# Nanobody variants against acylphosphatase

The target is acylphosphatase from an unclassified Elusimicrobiota organism.

Target sequence: MVESCHIIFKGRVQGVGFRYTVMDIARTYPVKGFVRNLITGDVEVKVEGEKKIIEDFIKSIEKEMKRYIRKSEIDWGEYSGEFSKFEVRF

Starting nanobody, numbered sequentially along the chain: QVQLQESGGGLVQAGGSLRLSCAASGSTFSDYDMGWYRQAPGKLRELVAAIASNGRTFYADSVKGRFTISRDNAKNTVYLQMNSLKAEDTAVYYCNADLGGGGGFGAYWGQGTQVTVSS

Modelled complex:
């Protein structure tokens, strides 16, 4: 089933190539959505795809950026269908 | 806030090279993640290369191995060295700055510089 997931990554996550790492990882998964820096110092990801695929996508991010992430806040929600690709947002 | 000025675009033969520069005005340049995006006619703007404030780099698959992004924080400048240029690299190239760390927000864009690759 296609679902929506909203993630807030907290920690030393800005200025370390986090968004660009997410972009690299997203290339290998059939997912759509965005990654962006928040004014709070956090990194926001909103992603849509099959639930198992999204879970693996998140695990890959957490593995790659382990030393920078203090906490990942994950919220599942309804598929919106609003994204045509995975991109950096501002 | 920051203002960005691109330079170095132009007409070049396929296989040739260009070096784009993006000079930033304003304080705190070393805190910005810097990037180059491009937009060809009829296409969406796409990320080409980026360099984080800590120096970590990213390249789109279509340019990896041919393009190199670098930054000189003393000169408040980011560069894109473009080698082995192809017709499909023809686009307007935009410099982007996005403040990292807490308390910042927003992205800043230059006005763009045209790169045209002829056969």
């Amino acid at each position: 089933m296609v679902e929506s997931c909203h993630i807030i990554f907290k920690g030393r996550v800005q200025g370390v190539g986090f968004r660009y790492t997410v972009m690299d990882i997203a290339r290998t998964y059939p997912v759509k959505g965005f990654v962006r820096n928040l004014i709070t110092g956090d990194v926001e990801v909103k992603v849509e795809g099959e639930k198992k695929i999204i879970e693996d996508f998140i695990k890959s991010i957490e593995k790659e950026m382990k030393r920078y992430i203090r906490k990942s806040e994950i919220d599942w929600g309804e598929y919106s269908g609003e994204f045509s690709k995975f991109e950096v947002r501002f | 806030q920051v203002q960005l000025q691109e330079s170095g675009g132009g007409l070049v033969q396929a296989g040739g090279s260009l070096r784009l520069s993006c000079a930033a005005s304003g304080s705190t340049f070393s805190d910005y993640d810097m990037g180059w995006y491009r937009q060809a006619p009829g296409k969406l703007r796409e990320l080409v290369a980026a360099i984080a404030s800590n120096g970590r780099t990213f390249y789109a698959d279509s340019v990896k191995g041919r393009f190199t992004i670098s930054r000189d924080n003393a000169k408040n400048t980011v560069y894109l060295q473009m080698n082995s240029l192809k017709a499909e690299d023809t686009a307007v190239y935009y410099c982007n700055a996005d403040l990292g760390g807490g308390g910042g927000f927003g992205a800043y864009w230059g006005q763009g510089t045209q790169v045209t690759v002829s056969s």

All structures and binding outcomes here are computed predictions, and none comes from an experiment.

## G to F at position 103

The binder's G103, in CDR3, only grazes target I39. Does replacing it with F improve predicted binding over the starting design?

Yes, predicted binding goes up, and this variant becomes the reference, the design that further replacements are built on and compared with. F103 makes no lasting contact itself, but the binder's F105 adds target N37 and L38 to its packing on I39. The benefit is probably indirect, through the shape of the loop.

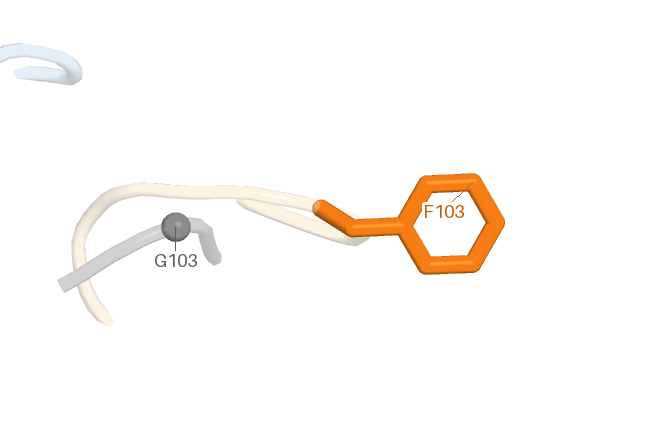
G to F at position 103, with the old binder overlaid on the new pose; close-ups show old side chains in gray, new ones in orange and any nearby target residues in blue. Dashes in these pictures mark polar contacts in a single prediction; the discussion ignores those that don't recur across predictions.

## R to N at position 56, G to W at 100, F to I at 105

The binder's R56, in CDR2, lies against target G17 and T21, hydrogen-bonds to T21 and forms a salt bridge with D24. In CDR3, G100 brushes target Q14 and N37, while F105 covers N37, L38 and I39. Do these replacements leave predicted binding better or worse?

Far worse. W100 packs on target Q14, but N56 and I105 lose touch with the target, and the binder's N54 loses its hydrogen bond to the V16 backbone. Removing the ring at 105 may matter, though the replacements cannot be judged separately.

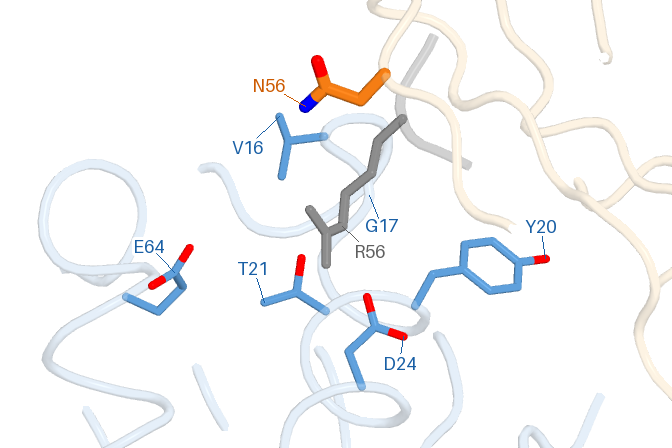
R to N at position 56, with target V16, G17, Y20, T21, D24 and E64.

## G to D at position 101

The backbone of the binder's G101 hydrogen-bonds to target Q14. What happens to predicted binding with D here?

It gets much weaker. D101 makes no stable contact. Despite small gains elsewhere, the binder's F105 comes off target N37 and L38, and its D98 comes off F90. A negative charge here may unsettle the placement of CDR3.

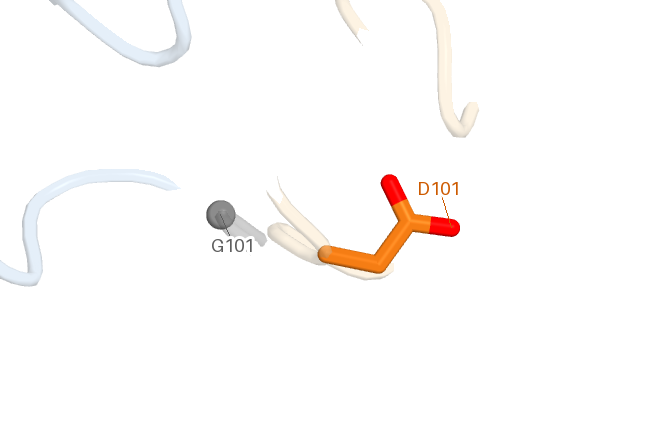
G to D at position 101, with the old binder overlaid on the new pose.

## F to Y at position 58, D to L at 98, G to E at 102

The binder's F58, in CDR2, rests on target Y20, M23, D24 and R27. Its D98 forms a salt bridge with target R19 and touches F90, and its G102 skims I39. Could these replacements weaken the interaction?

Yes, they are predicted to weaken it greatly, and no reliable pose emerges. Leucine cannot pair with the charge of target R19, which is one plausible cause among the three changes.

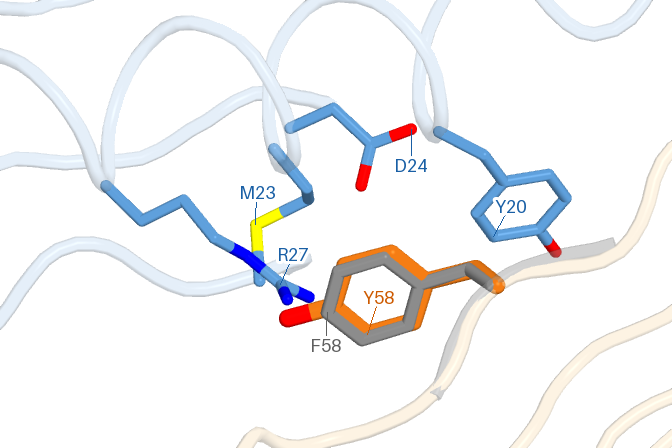
F to Y at position 58, overlaid on the reference pose, with target Y20, M23, D24 and R27.

## A to S at position 52, F to Q at 58, D to Y at 98

The binder's A52 and F58 both touch target Y20, with F58 extending to M23, D24 and R27, while D98 meets R19 and F90. Does this variant undermine what the reference does well?

Yes, it severely undermines predicted binding, and its position on the target is uncertain. It removes both the ring beside target Y20 and an acid paired with R19, and either loss could contribute.

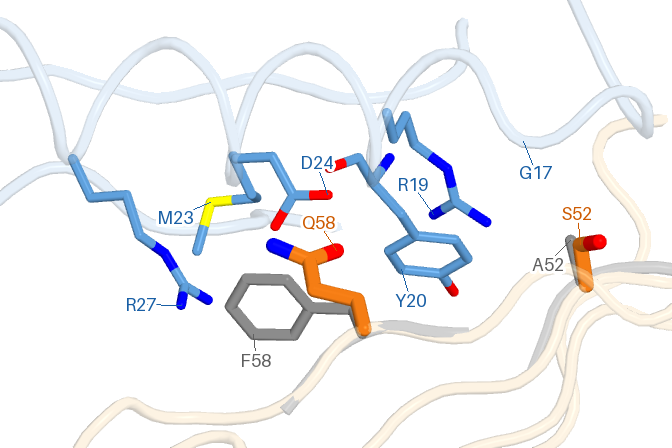
F to Q at position 58 and A to S at 52, overlaid on the reference pose, with target G17, R19, Y20, M23, D24 and R27.

## Y to H at position 32, N to T at 54, R to T at 56

The binder's Y32, in CDR1, has no regular contact. Its N54 packs on target V16 and hydrogen-bonds to that residue's backbone, and its R56 engages G17, T21 and D24. Do these replacements hurt or help?

They help predicted binding, and this variant becomes the reference. The new side chains touch little: H32 grazes target G15, T54 grazes V16 and Y68, and T56 makes no stable contact. However, the binder's D33 gains packing on target G15 and a hydrogen bond to the G17 backbone, and its Y37 hydrogen-bonds to Y20. F58 now lies on target G17, Y20 and T21. The smaller side chains may let the binder settle differently, though no single replacement can take the credit.

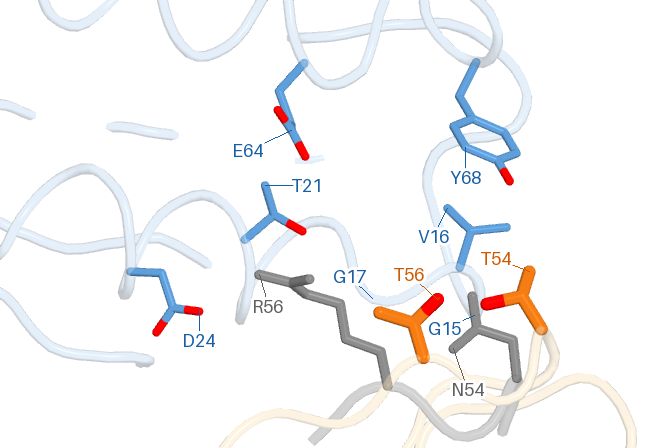
R to T at position 56 and N to T at 54, with target G15, V16, G17, T21, D24, E64 and Y68.

## D to W at position 33, A to Y at 50, F to T at 58

The binder's D33 forms a salt bridge with target R19, hydrogen-bonds to the G17 backbone and touches G15 and Y20. Its A50 also touches Y20, and its F58 covers G17, Y20 and T21. Does this variant bind better in the prediction?

No, it is predicted to bind far worse, with no dependable pose. Lost charge pairing, crowding around target Y20 and the missing ring at 58 are all possible causes.

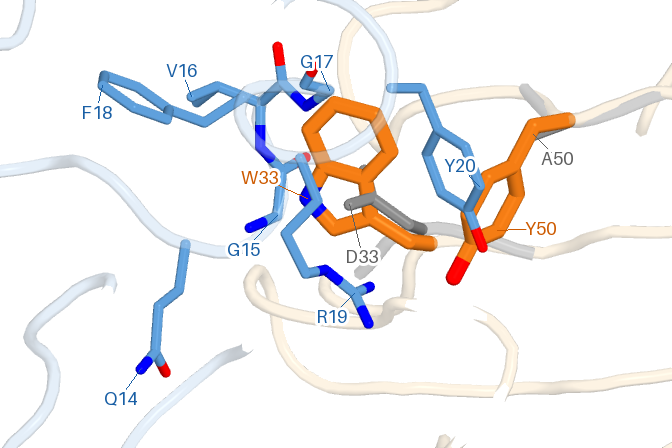
D to W at position 33 and A to Y at 50, overlaid on the reference pose, with target residues Q14 through Y20.

## D to R at position 33

The binder's D33 sits against target G15, G17 and Y20 and pairs with R19. Does R alone leave predicted binding better or worse?

Far worse, and the binder cannot be placed with confidence. A long, positive side chain probably repels target R19 and fits poorly where the short acid accepted a backbone hydrogen bond.

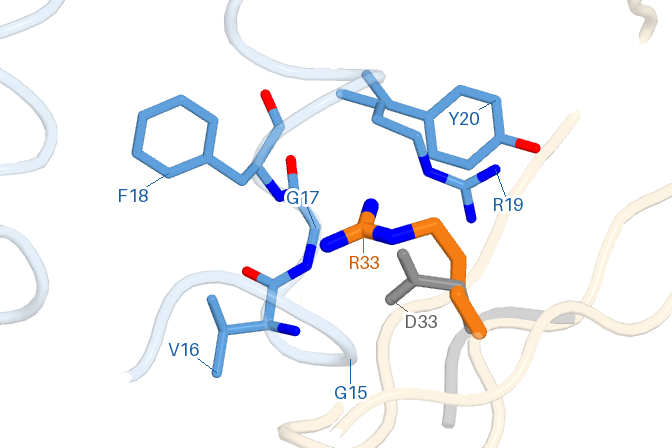
D to R at position 33, overlaid on the reference pose, with target residues G15 through Y20.

## Y to I at position 59

The binder's Y59, in CDR2, hydrogen-bonds through its backbone to target R27. What happens to predicted binding with I here?

It drops sharply. I59 no longer holds the target, although the binder's D98 gains packing on R19. Isoleucine has the same backbone groups, so the contacts leave the loss unexplained; the tyrosine may help position this stretch of chain.

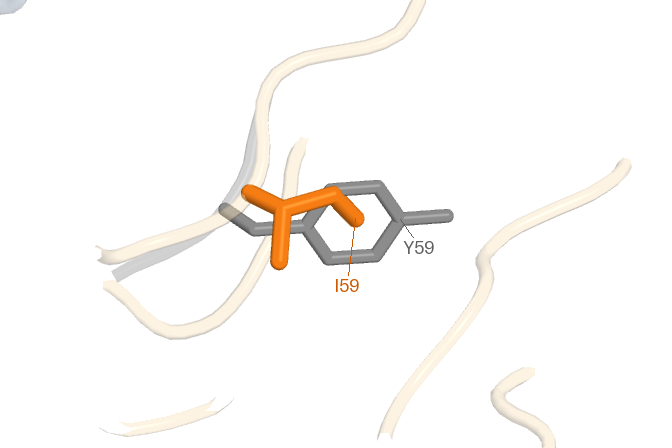
Close-up of Y to I at position 59.

## G to P at position 101

The binder's G101 contacts target Q14 through a backbone hydrogen bond. Could P here weaken the interaction?

Unlikely; predicted binding stays similar, and the reference is kept. P101 gives up the hydrogen bond and packs on target I39 and G41, which may compensate. So neither glycine's flexibility nor that bond seems essential, and the earlier result with D more likely reflects its charged side chain.

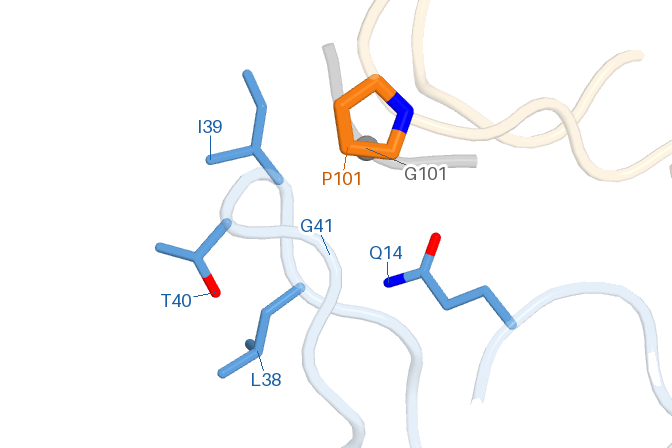
G to P at position 101, with target Q14, L38, I39, T40 and G41.

## F to I at position 58, Y to K at 59, F to L at 105

The binder's F58 covers target G17, Y20 and T21, its Y59 bonds to R27, and its F105 lies on N37, L38 and I39. Does replacing these aromatic residues undermine the reference's hold?

Yes, predicted binding falls a long way. I58 packs on target Y20 and D24, but K59 only brushes R27 and L105 only brushes I39. New contacts with target M23, R19 and R36 do not make up for it. The flat rings may fit better, though their separate contributions are unknown.

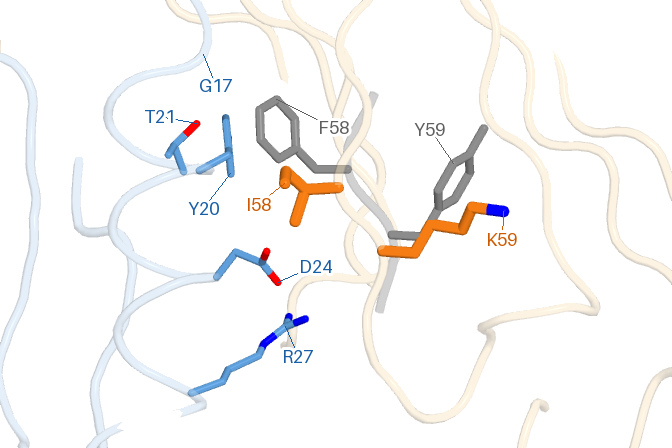
F to I at position 58 and Y to K at 59, with target G17, Y20, T21, D24 and R27.

## F to D at position 58

The ring of the binder's F58 rests on target G17, Y20 and T21. Does D here hurt or help?

It hurts predicted binding badly, leaving no trustworthy pose. The replacement removes a nonpolar surface and probably brings a negative charge close to target D24.

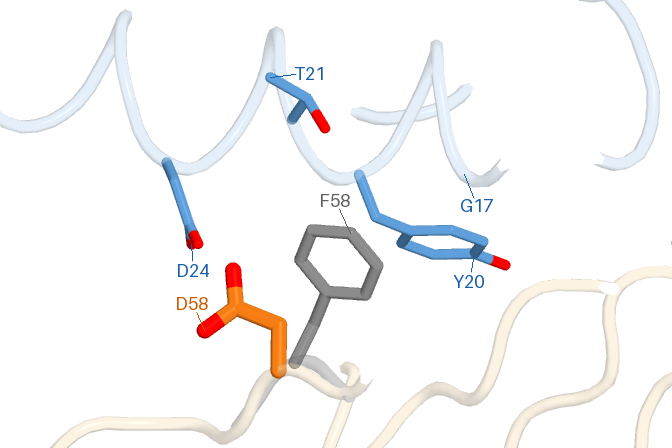
F to D at position 58, overlaid on the reference pose, with target G17, Y20, T21 and D24.

## N to W at position 96

The binder's N96, in CDR3, packs on target F90. Does W here improve predicted binding?

No, it makes it much worse. W96 reaches both target Y20 and F90, but the binder's D33 and Y37 lose their hydrogen bonds to G17 and Y20. Its F58 slides off target G17 toward M23, D24 and R27. The large ring seems to displace the binder from its earlier fit.

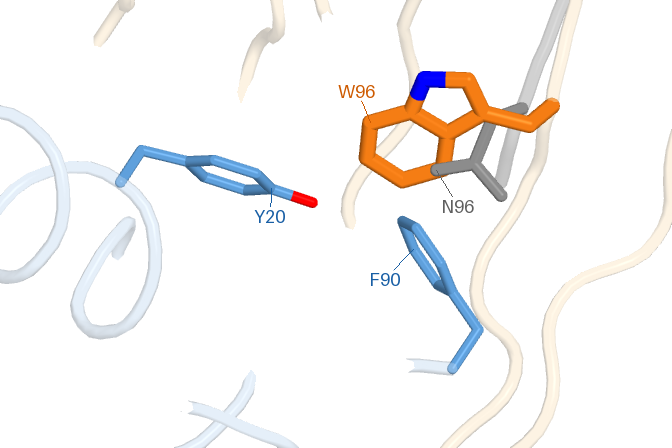
N to W at position 96, with target Y20 and F90.

## F to E at position 58

The binder's F58 touches target G17, Y20 and T21. Does E leave predicted binding better or worse?

Far worse, with no convincing pose. The extra length of glutamate over aspartate apparently does nothing to ease the placement of an acid near target D24.

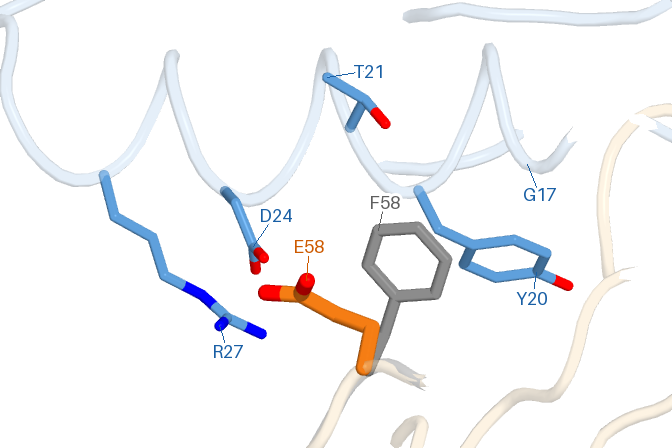
F to E at position 58, overlaid on the reference pose, with target G17, Y20, T21, D24 and R27.

## F to Y at position 58

Tyrosine adds a hydroxyl to the binder ring that lies on target G17, Y20 and T21. What happens to predicted binding with this replacement alone?

It gets weaker. Y58 keeps target Y20 but trades G17 and T21 for M23, D24 and R27. The hydroxyl may not fit where the phenylalanine sits, forcing the ring along the target's helix.

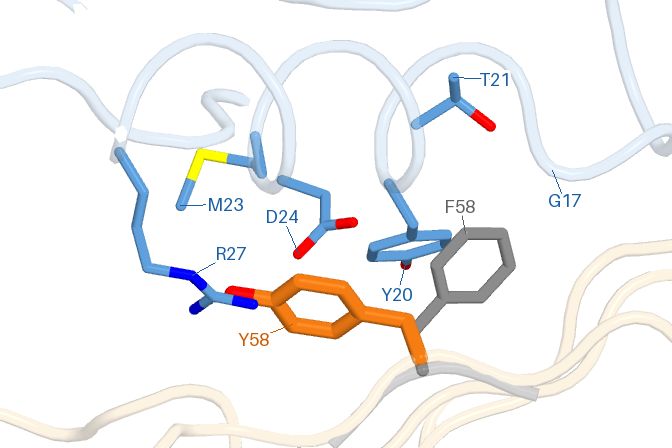
F to Y at position 58, with target G17, Y20, T21, M23, D24 and R27.

## A to Y at position 50, S to Q at 53, G to N at 100

The binder's A50 touches target Y20, its S53 hydrogen-bonds to the G15 backbone, and its G100 grazes Q14. Could these replacements weaken the interaction?

Yes, a large loss is predicted. Y50 hydrogen-bonds to target R19 and packs on Y20, Q53 keeps a backbone bond with G15, and N100 packs on Q14. Yet the binder's D33 loses its contacts with target G15, G17 and Y20. The added bulk may crowd it out, though which replacement is responsible is unclear.

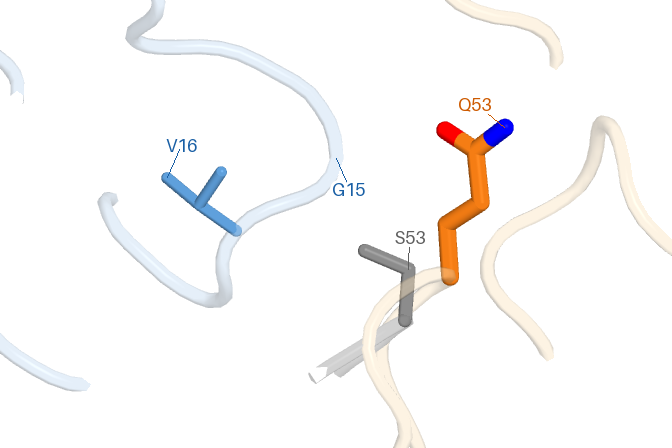
S to Q at position 53, with target G15 and V16.

## F to S at position 58

The binder's F58 spreads across target G17, Y20 and T21. Does S here undermine the reference's hold?

Yes, predicted binding declines, though less than with D or E. S58 hydrogen-bonds to target D24, which apparently cannot repay the lost packing. The milder loss supports the idea that the acids pay an extra price for their charge.

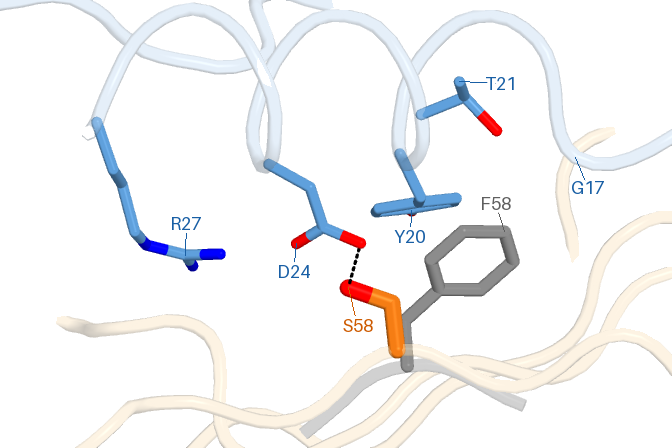
F to S at position 58, with target G17, Y20, T21, D24 and R27.

## D to Y at position 31, A to N at 52, F to Y at 105

The binder's D31, in CDR1, skims target G15, its A52 packs on V16, and its F105 covers N37, L38 and I39. Do these replacements hurt or help?

They hurt predicted binding greatly. Y31 still only skims target G15. N52 and Y105 keep most of the packing and add hydrogen bonds to the backbones of target V16 and N37, respectively. The contacts do not explain the loss.

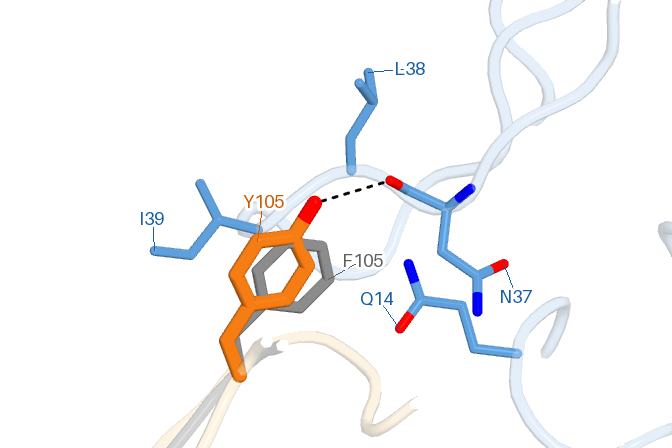
F to Y at position 105, with target Q14, N37, L38 and I39.

## What the predictions favor against this target

The best design carries Y to H at position 32, N to T at 54, R to T at 56 and G to F at 103. It is predicted to bind far better than the starting nanobody, with a confidently modelled interface.

Its sequence: QVQLQESGGGLVQAGGSLRLSCAASGSTFSDHDMGWYRQAPGKLRELVAAIASTGTTFYADSVKGRFTISRDNAKNTVYLQMNSLKAEDTAVYYCNADLGGGFGFGAYWGQGTQVTVSS

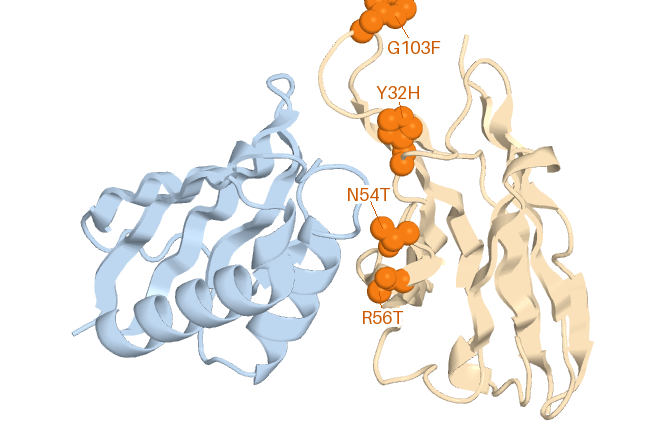
The whole final complex, with the target in pale blue, the binder in pale orange and side chains that differ from the start as orange spheres.

Around target G15 to T21, the predictions favor a close fit. The binder's D33 supplies a short acid for target R19 and the G17 backbone. D98 also pairs with R19, though it is never replaced alone. Target Y20 is surrounded by the binder's Y37, L47, A50 and F58, and phenylalanine at 58 outperforms Y, S, D and E. The binder's small A52 and S53 meet target V16 and G15, and its Y59 is worth keeping for the backbone bond to R27.

Target F90 rests against the binder's Y37, N96, D98, A107 and W109, where the compact N96 is preferred to W. Target N37 to I39 takes the ring of the binder's F105, apparently helped by F103, while binder position 101 accepts G or P.

The predictions argue against a positive charge at binder position 33, acids at 58 or 101, and bulk that disturbs the fit around target G17 and Y20. They favor preserving that fit over adding contacts, since the improving replacements scarcely touch the target themselves.